# Mutating a nanobody against peptidyl-prolyl cis-trans isomerase C

The target was peptidyl-prolyl cis-trans isomerase C, an enzyme that speeds the isomerization of peptide bonds preceding proline.

Target sequence: MSKAAARHILVATEAKCLDLKKQIENGTDFAELARKHSTCPSGKQGGALGTFGRGQMVPEFDQVVFSAPVGEVQMVQTQFGYHLVEVTHRAD

Starting nanobody: EVQLVESGGGLVQAGGSLRLFCAASGFTLSDYLTAWLRQAPGKRREWVALIKEDGTTYYADSVKDRFTISRDNAKNTVSLQMNSLKPEDTAIYFCARAEDVRPPLWGQGTQVTVSS

Computed backbone of the complex, before any changes:
Amino acid sequence: MSKAAARHILVATEAKCLDLKKQIENGTDFAELARKHSTCPSGKQGGALGTFGRGQMVPEFDQVVFSAPVGEVQMVQTQFGYHLVEVTHRAD
Amino acid sequence: EVQLVESGGGLVQAGGSLRLFCAASGFTLSDYLTAWLRQAPGKRREWVALIKEDGTTYYADSVKDRFTISRDNAKNTVSLQMNSLKPEDTAIYFCARAEDVRPPLWGQGTQVTVSS
Repeated sequence: MSKAAARHILVATEAKCLDLKKQIENGTDFAELARKHSTCPSGKQGGALGTFGRGQMVPEFDQVVFSAPVGEVQMVQTQFGYHLVEVTHRAD
Repeated sequence: EVQLVESGGGLVQAGGSLRLFCAASGFTLSDYLTAWLRQAPGKRREWVALIKEDGTTYYADSVKDRFTISRDNAKNTVSLQMNSLKPEDTAIYFCARAEDVRPPLWGQGTQVTVSS
């Protein structure tokens, strides 16, 4: 069964999400931004979600995590807002 | 049993107000991010208001300054005060407990109809 590890930041608006993405691209630490800005409980751990299998997360998130290149920050929208997502490890 | 139950929906004239309630059983609302979402005919379900564990609130631009989300920890409820209602606010309104990025716990929904 495929496994992945990822981290994410959830924010309420697309504008905020794009701003944070730009900051990460300019060298600001992902985990620091997650602690400051994420609306999800995982923000307290720098956005880390631990290891999980395919199908355990909401569909939009699952699709990205099991297809995106490891280490690339992606933007994905869910019903709760906008996420920055980085897959940190994947084993197919 | 863990569940969310919405109430307070109904028919209201444009410009009017309505208050929705979401009652939780089997868990403590203040341990979670709670959201109100709505689904208008032919549209996907989208969030309108969120309240974090620490009480911080967020609103979609379309409802900002008109809707207020609040939580009553003693009653284990979240409410949505909707003011200055418009026909485009017509939708089924859902309460949800967010599970980080896991599938959320949903309520059954309550219909809000705003007539002109």

The site on the target combined helix residues (P41, S42, K44, F61), strand residues (H8, L10, L49, G81, H83) and loop residues (A12, S38 to C40, Q56 to V58, Q79, F80). Numbering runs sequentially along each chain, without an antibody numbering scheme.

All structures and binding effects here are model predictions, and experiments might show something different. Each mutant carried one new mutation in the binder and was compared with the running best, initially the starting nanobody.

## L33Q

L33, in CDR1, packed against the target's T39. The model suggested that L33Q left affinity lower than before. The mutant could not be placed reliably, so its contacts were unknown. A polar amide may have been a poor substitute for leucine against the threonine's methyl group.

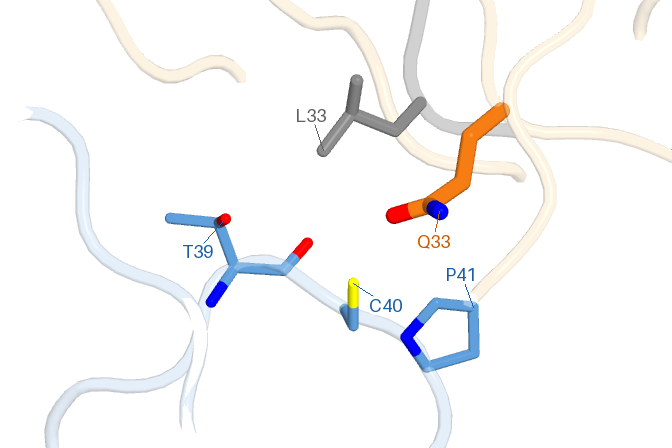
L33Q near target T39, C40 and P41, with the old side chain gray, the new one orange and target residues blue. Here and below, any dashes link polar atoms that lie close in one sampled model; the description keeps to bonds found in a majority of the models.

## Y58D

Y58, in CDR2, lay against the target's A12 and T39. In the prediction, Y58D seemed to hurt. No dependable binding mode emerged. Aspartate probably could not cover these small side chains as a broad ring did.

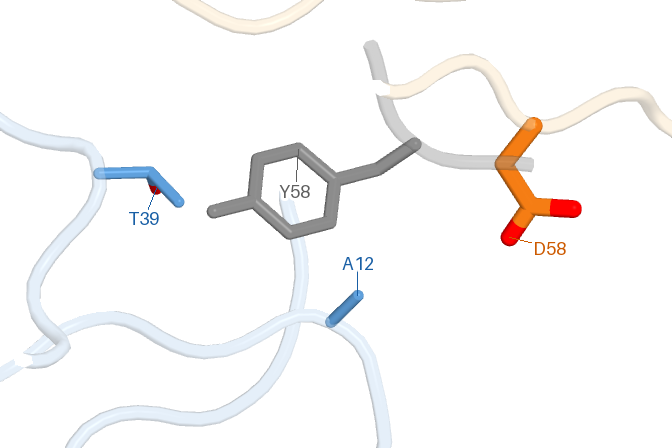
Y58D with target A12 and T39.

## D100W

D100, in CDR3, hydrogen-bonded to the target's H8 and S42, including the S42 backbone, and packed against C40. D100W was predicted to hurt binding. The complex became uncertain, plausibly because a bulky indole could not reproduce the carboxylate's hydrogen bonds.

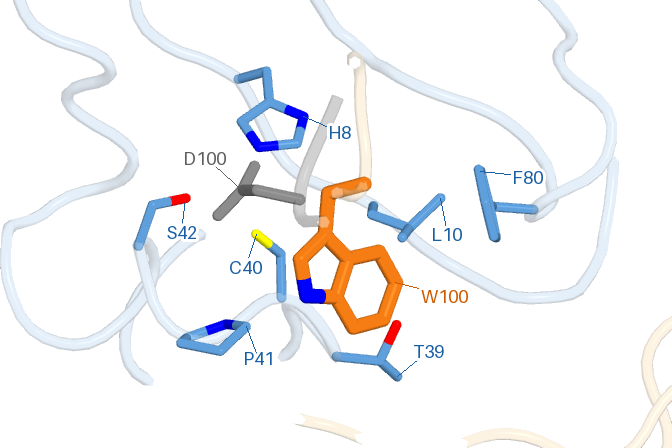
D100W with target residues including H8, C40 and S42.

## L33R

Arginine replaced the leucine resting on the target's T39. Honestly, the L33R mutant looked like a step backward in the model. It had no trustworthy pose. Together with glutamine, this suggested that the spot preferred a nonpolar side chain.

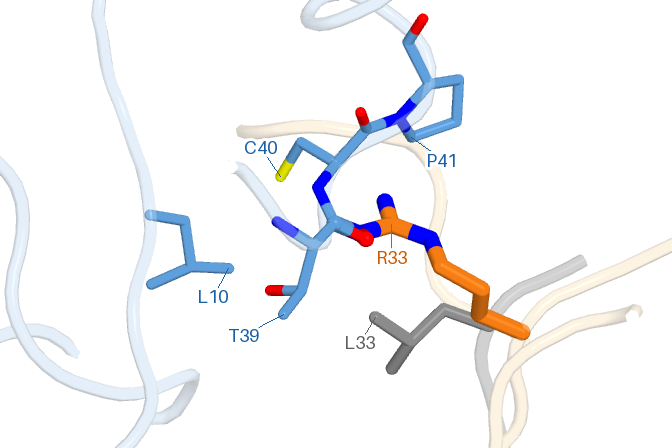
L33R with target L10, T39, C40 and P41.

## Y58K

Lysine took the place of the tyrosine covering the target's A12 and T39. The model suggested that Y58K lowered affinity, and it settled on no clear arrangement. Since both charges had now fared poorly, loss of the ring was a likelier cause than the sign of the charge.

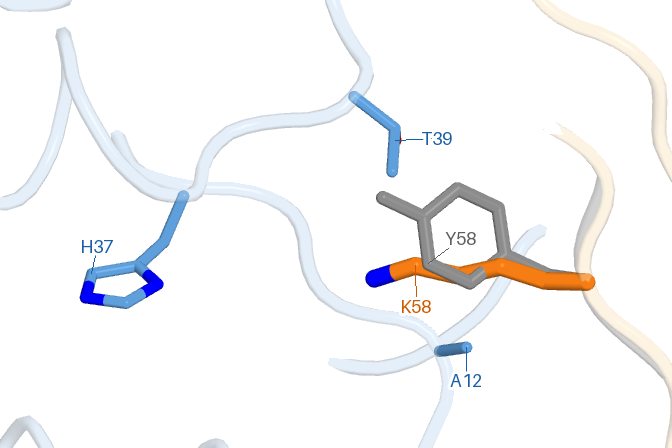
Y58K laid onto the earlier design's pose, with target A12, H37 and T39.

## R102N

R102, in CDR3, packed against the target's M57 and formed no salt bridge. The R102N change seemed to hurt predicted binding. The mutant's position was unresolved. Short, polar asparagine presumably offered the methionine less than arginine's hydrocarbon stem had.

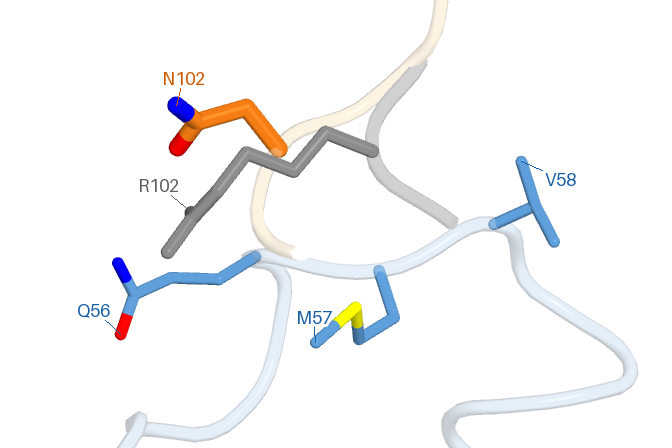
R102N with target Q56, M57 and V58.

## A98V

A98, in CDR3, was among the binder residues surrounding the target's F80. A98V was predicted to help binding, and the mutant became the running best. Valine kept the F80 contact, and its extra methyl groups probably fitted the ring more closely. The gain came even though binder L33 lost contact with target T39, and binder R44 lost its salt bridge to target E60.

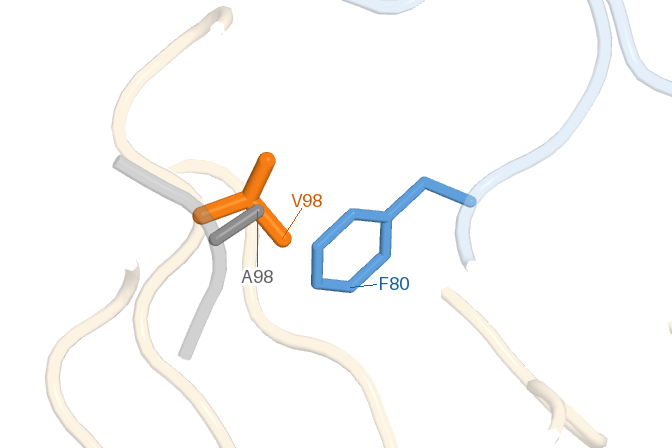
A98V with target F80.

## A35L

A35, in CDR1, also touched the target's F80. Honestly, the modelled A35L mutant looked like a large step backward. No reliable complex was found. Position 35 probably had little spare room, so leucine may have crowded the space that the ring needed.

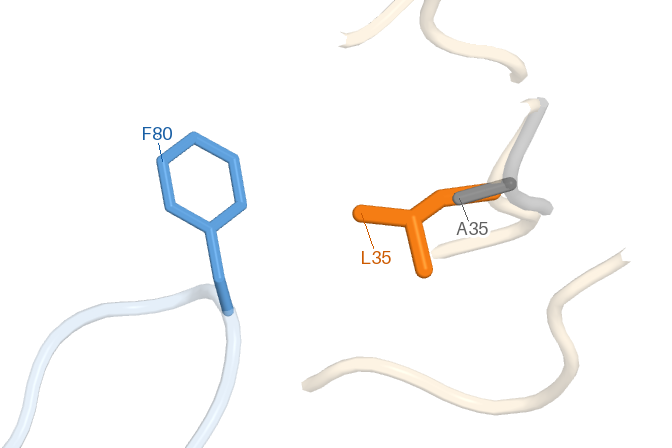
A35L with target F80.

## R102Y

Tyrosine replaced the arginine lying on the target's M57. The model suggested that R102Y left affinity about where it was, and the mutation was not kept. Tyrosine touched target Q56 as well as M57, while binder W47 gained contact with target Q79 and binder Y58 with target A12. The ring apparently served as well as arginine's stem, but the added contacts brought no clear benefit.

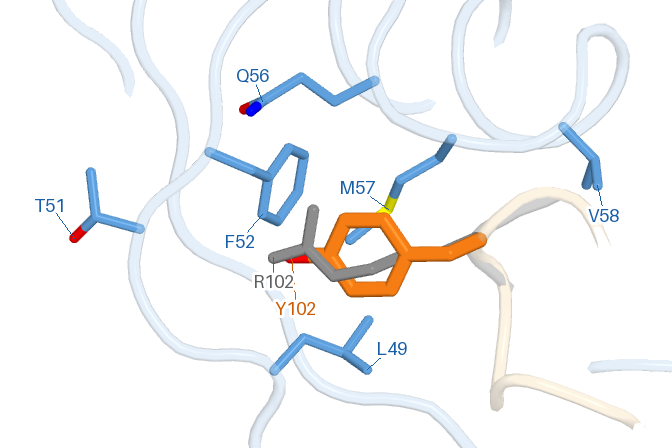
R102Y with target residues including Q56, M57 and V58.

## P103Y

P103, in CDR3, also packed against the target's M57. In the prediction, P103Y seemed to hurt badly. The model could not dock this mutant with confidence. Proline restricts the backbone, so the mutation may have loosened the loop while adding a ring too large for the space.

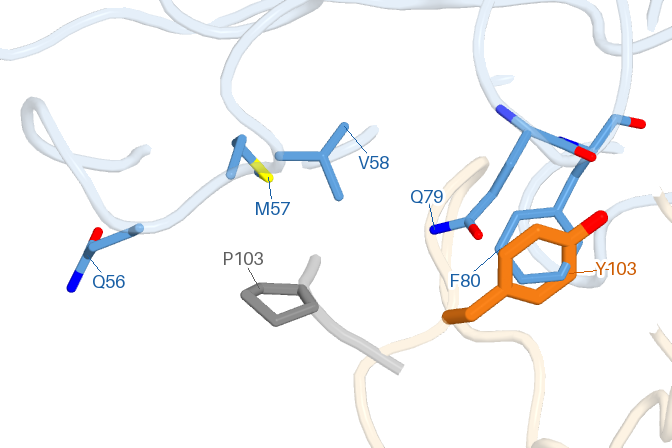
P103Y laid onto the earlier design's pose, with target residues including M57, V58 and F80.

## V101Y

V101, in CDR3, sat among the target's H8, L49, M57 and F61, and its backbone hydrogen-bonded to that of target V58. V101Y was predicted to hurt binding severely. Its placement was uncertain. Tyrosine was probably too large to enter this pocket while preserving the backbone bond.

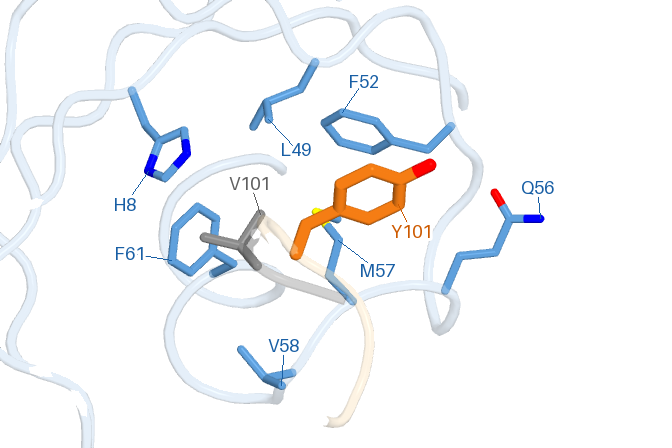
V101Y with target residues including H8, L49, M57, V58 and F61.

## Y58T

In the running best, binder Y58 packed against the target's T39. Honestly, the Y58T mutant looked like a major step backward in the model. It too lacked a credible pose. An uncharged replacement had now failed alongside the charged ones, strengthening the inference that the ring itself mattered.

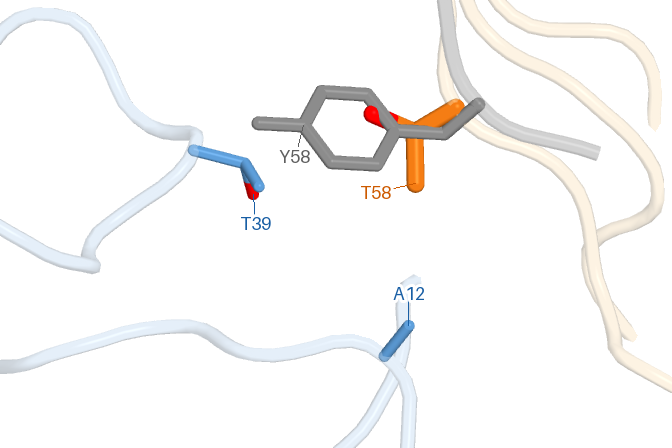
Y58T with target A12 and T39.

## E53D

E53, in CDR2, only grazed the target's P41. The model suggested that E53D raised affinity, and it joined A98V in the running best. Aspartate formed a salt bridge with target K44, so the shorter side chain probably positioned the same charge better.

Other contacts shifted too. Binder L33 regained target T39, binder K52 hydrogen-bonded to the target's S38 backbone, and binder A96 met target F80. Meanwhile, binder D100 lost its bond to the target's S42 backbone, and binder V101 lost contact with target H8.

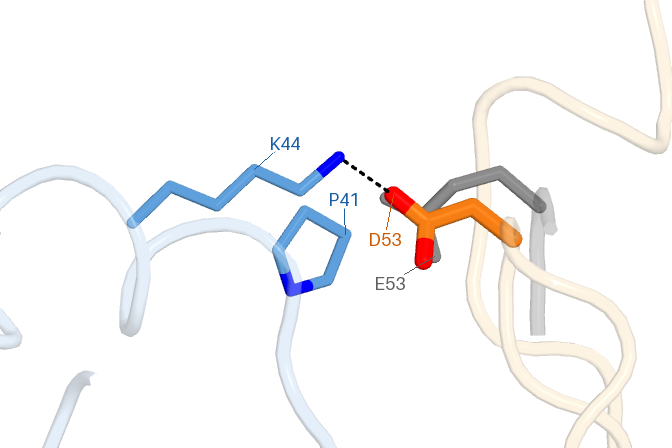
E53D with target P41 and K44.

## D100Q

D100 now hydrogen-bonded to the target's H8 and S42 and packed against H8, C40 and L49. The D100Q change seemed to hurt predicted binding greatly. No convincing pose remained. Glutamine can form hydrogen bonds, so the position appeared to need aspartate's length, its charge or both.

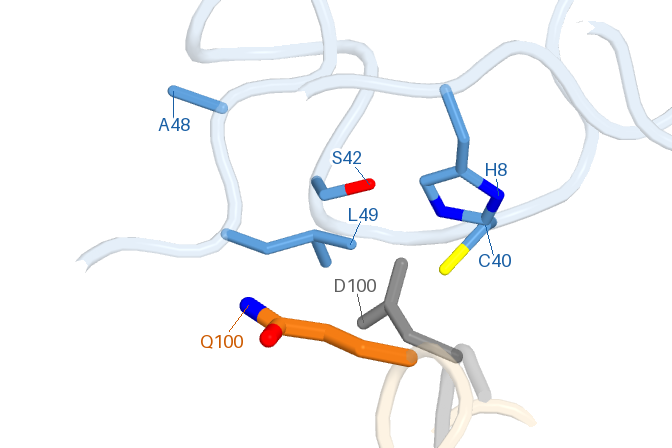
D100Q with target residues including H8, C40, S42 and L49.

## D100G

Glycine removed the side chain that bonded to the target's H8 and S42. D100G was predicted to hurt binding. The residue only brushed target H8, C40 and H83, and the hydrogen bonds were gone. With larger and smaller replacements both unfavorable, aspartate's particular polar interactions were the likely requirement.

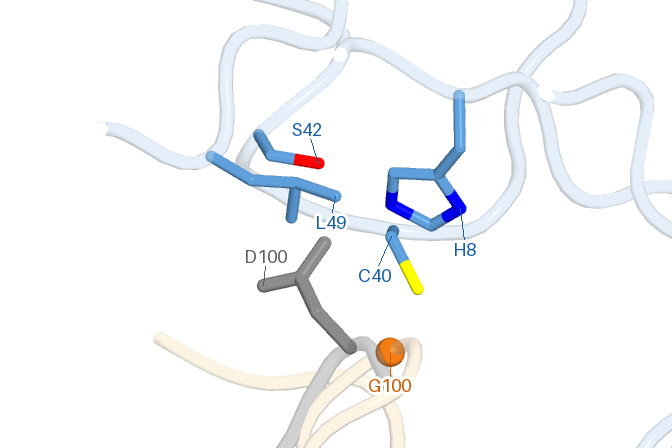
D100G with target H8, C40, S42 and L49.

## V101A

V101 by then packed against the target's L49, M57 and F61 and retained its backbone bond to target V58. Honestly, the V101A mutant looked like a large improvement in the model, and it became the running best. Alanine kept the backbone bond and the F61 contact but gave up L49 and M57, while binder P103 gained contact with target V58. As the tyrosine result had hinted, the pocket was probably tight, and a smaller residue may have let the loop settle more comfortably.

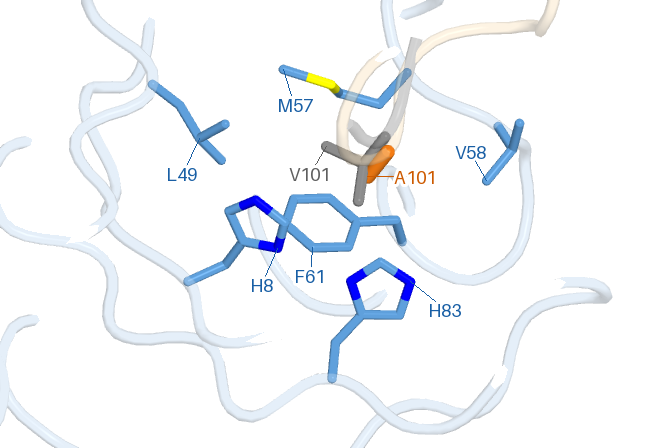
V101A with target residues including L49, M57, V58 and F61.

## Y32D

Y32, in CDR1, made only glancing contact with the target's P41. The model suggested that Y32D left affinity essentially unchanged, so tyrosine stayed. Aspartate was just as peripheral, although binder D53 lost its packing against P41. Position 32 probably contributed little to the interface.

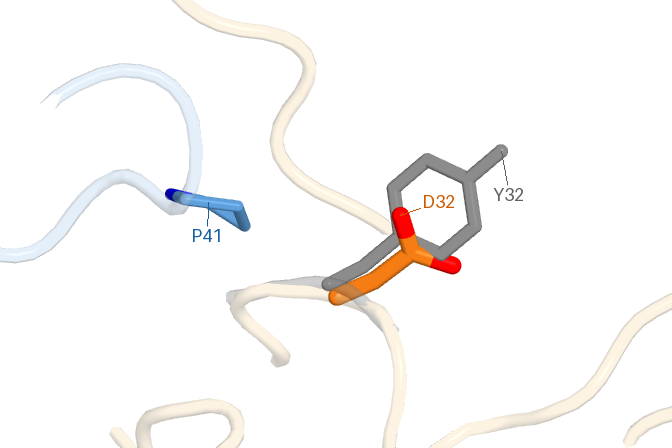
Y32D with target P41.

## R102G

Glycine removed the arginine side chain that still rested on the target's M57. In the prediction, R102G seemed to hurt a great deal. Glycine scarcely reached target Q56, M57 and V58, and binder P103 lost its packing against M57 and V58. The side chain at 102 probably both covered the methionine and steadied the loop.

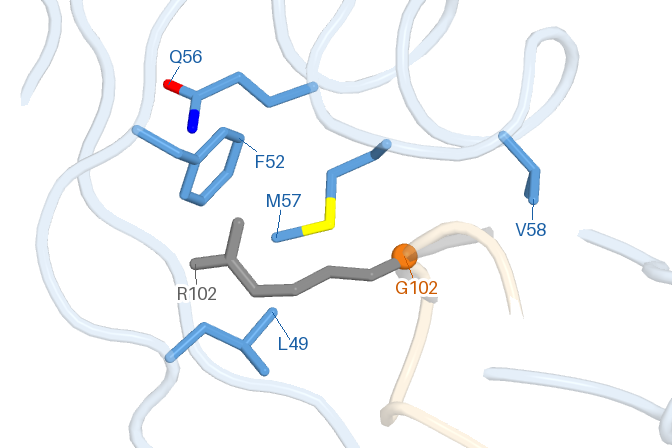
R102G with target residues including Q56, M57 and V58.

## R102L

Leucine replaced the same arginine against the target's M57. R102L was predicted to help binding and was carried forward. Leucine kept the M57 contact, probably supplying nonpolar surface without an unpaired charge. This fitted the series, in which glycine and asparagine offered too little of that surface, while tyrosine roughly matched arginine.

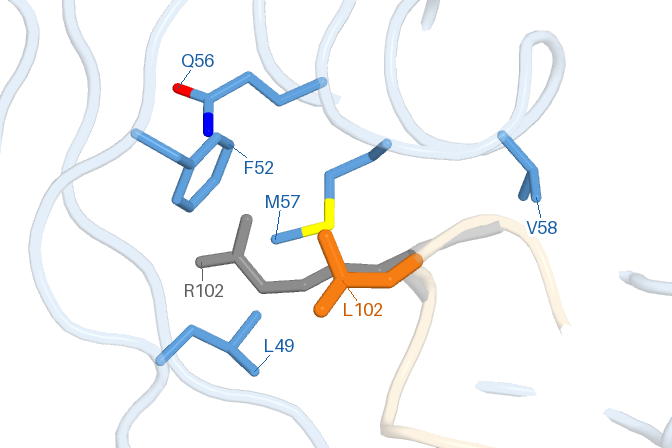
R102L with target residues including L49, F52 and M57.

## The final design

The best design overall combined E53D, A98V, V101A and R102L. It was predicted to bind far better than the starting nanobody, and its interface was modelled with confidence.

Final nanobody: EVQLVESGGGLVQAGGSLRLFCAASGFTLSDYLTAWLRQAPGKRREWVALIKDDGTTYYADSVKDRFTISRDNAKNTVSLQMNSLKPEDTAIYFCARVEDALPPLWGQGTQVTVSS

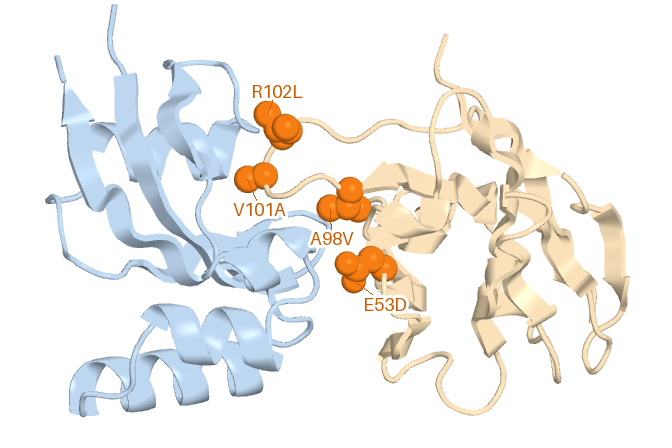
The final complex, with the target pale blue, the binder pale orange and the side chains that differ from the start as orange spheres.

## What this target wants from a binder

Around the target's F80, the predictions favored a closely fitted nonpolar pocket, with valine at binder position 98 but alanine at 35. Binder L37, W47, A96, P104 and W106 completed the pocket, though none was mutated.

In CDR3, they favored aspartate at 100 for hydrogen bonds to target H8 and S42, and a small residue at 101, touching target F61 and pairing with the backbone of target V58. Leucine at 102 and proline at 103 covered target M57.

Near target A12 and T39, they favored keeping the binder's L33 and the ring of Y58. Aspartate at binder position 53 supplied a salt bridge to target K44.

The changes to avoid, by these predictions, were added bulk at binder positions 35, 101 and 103, polar replacements at 33, loss of the ring at 58 or the aspartate at 100, and glycine or a short polar side chain at 102.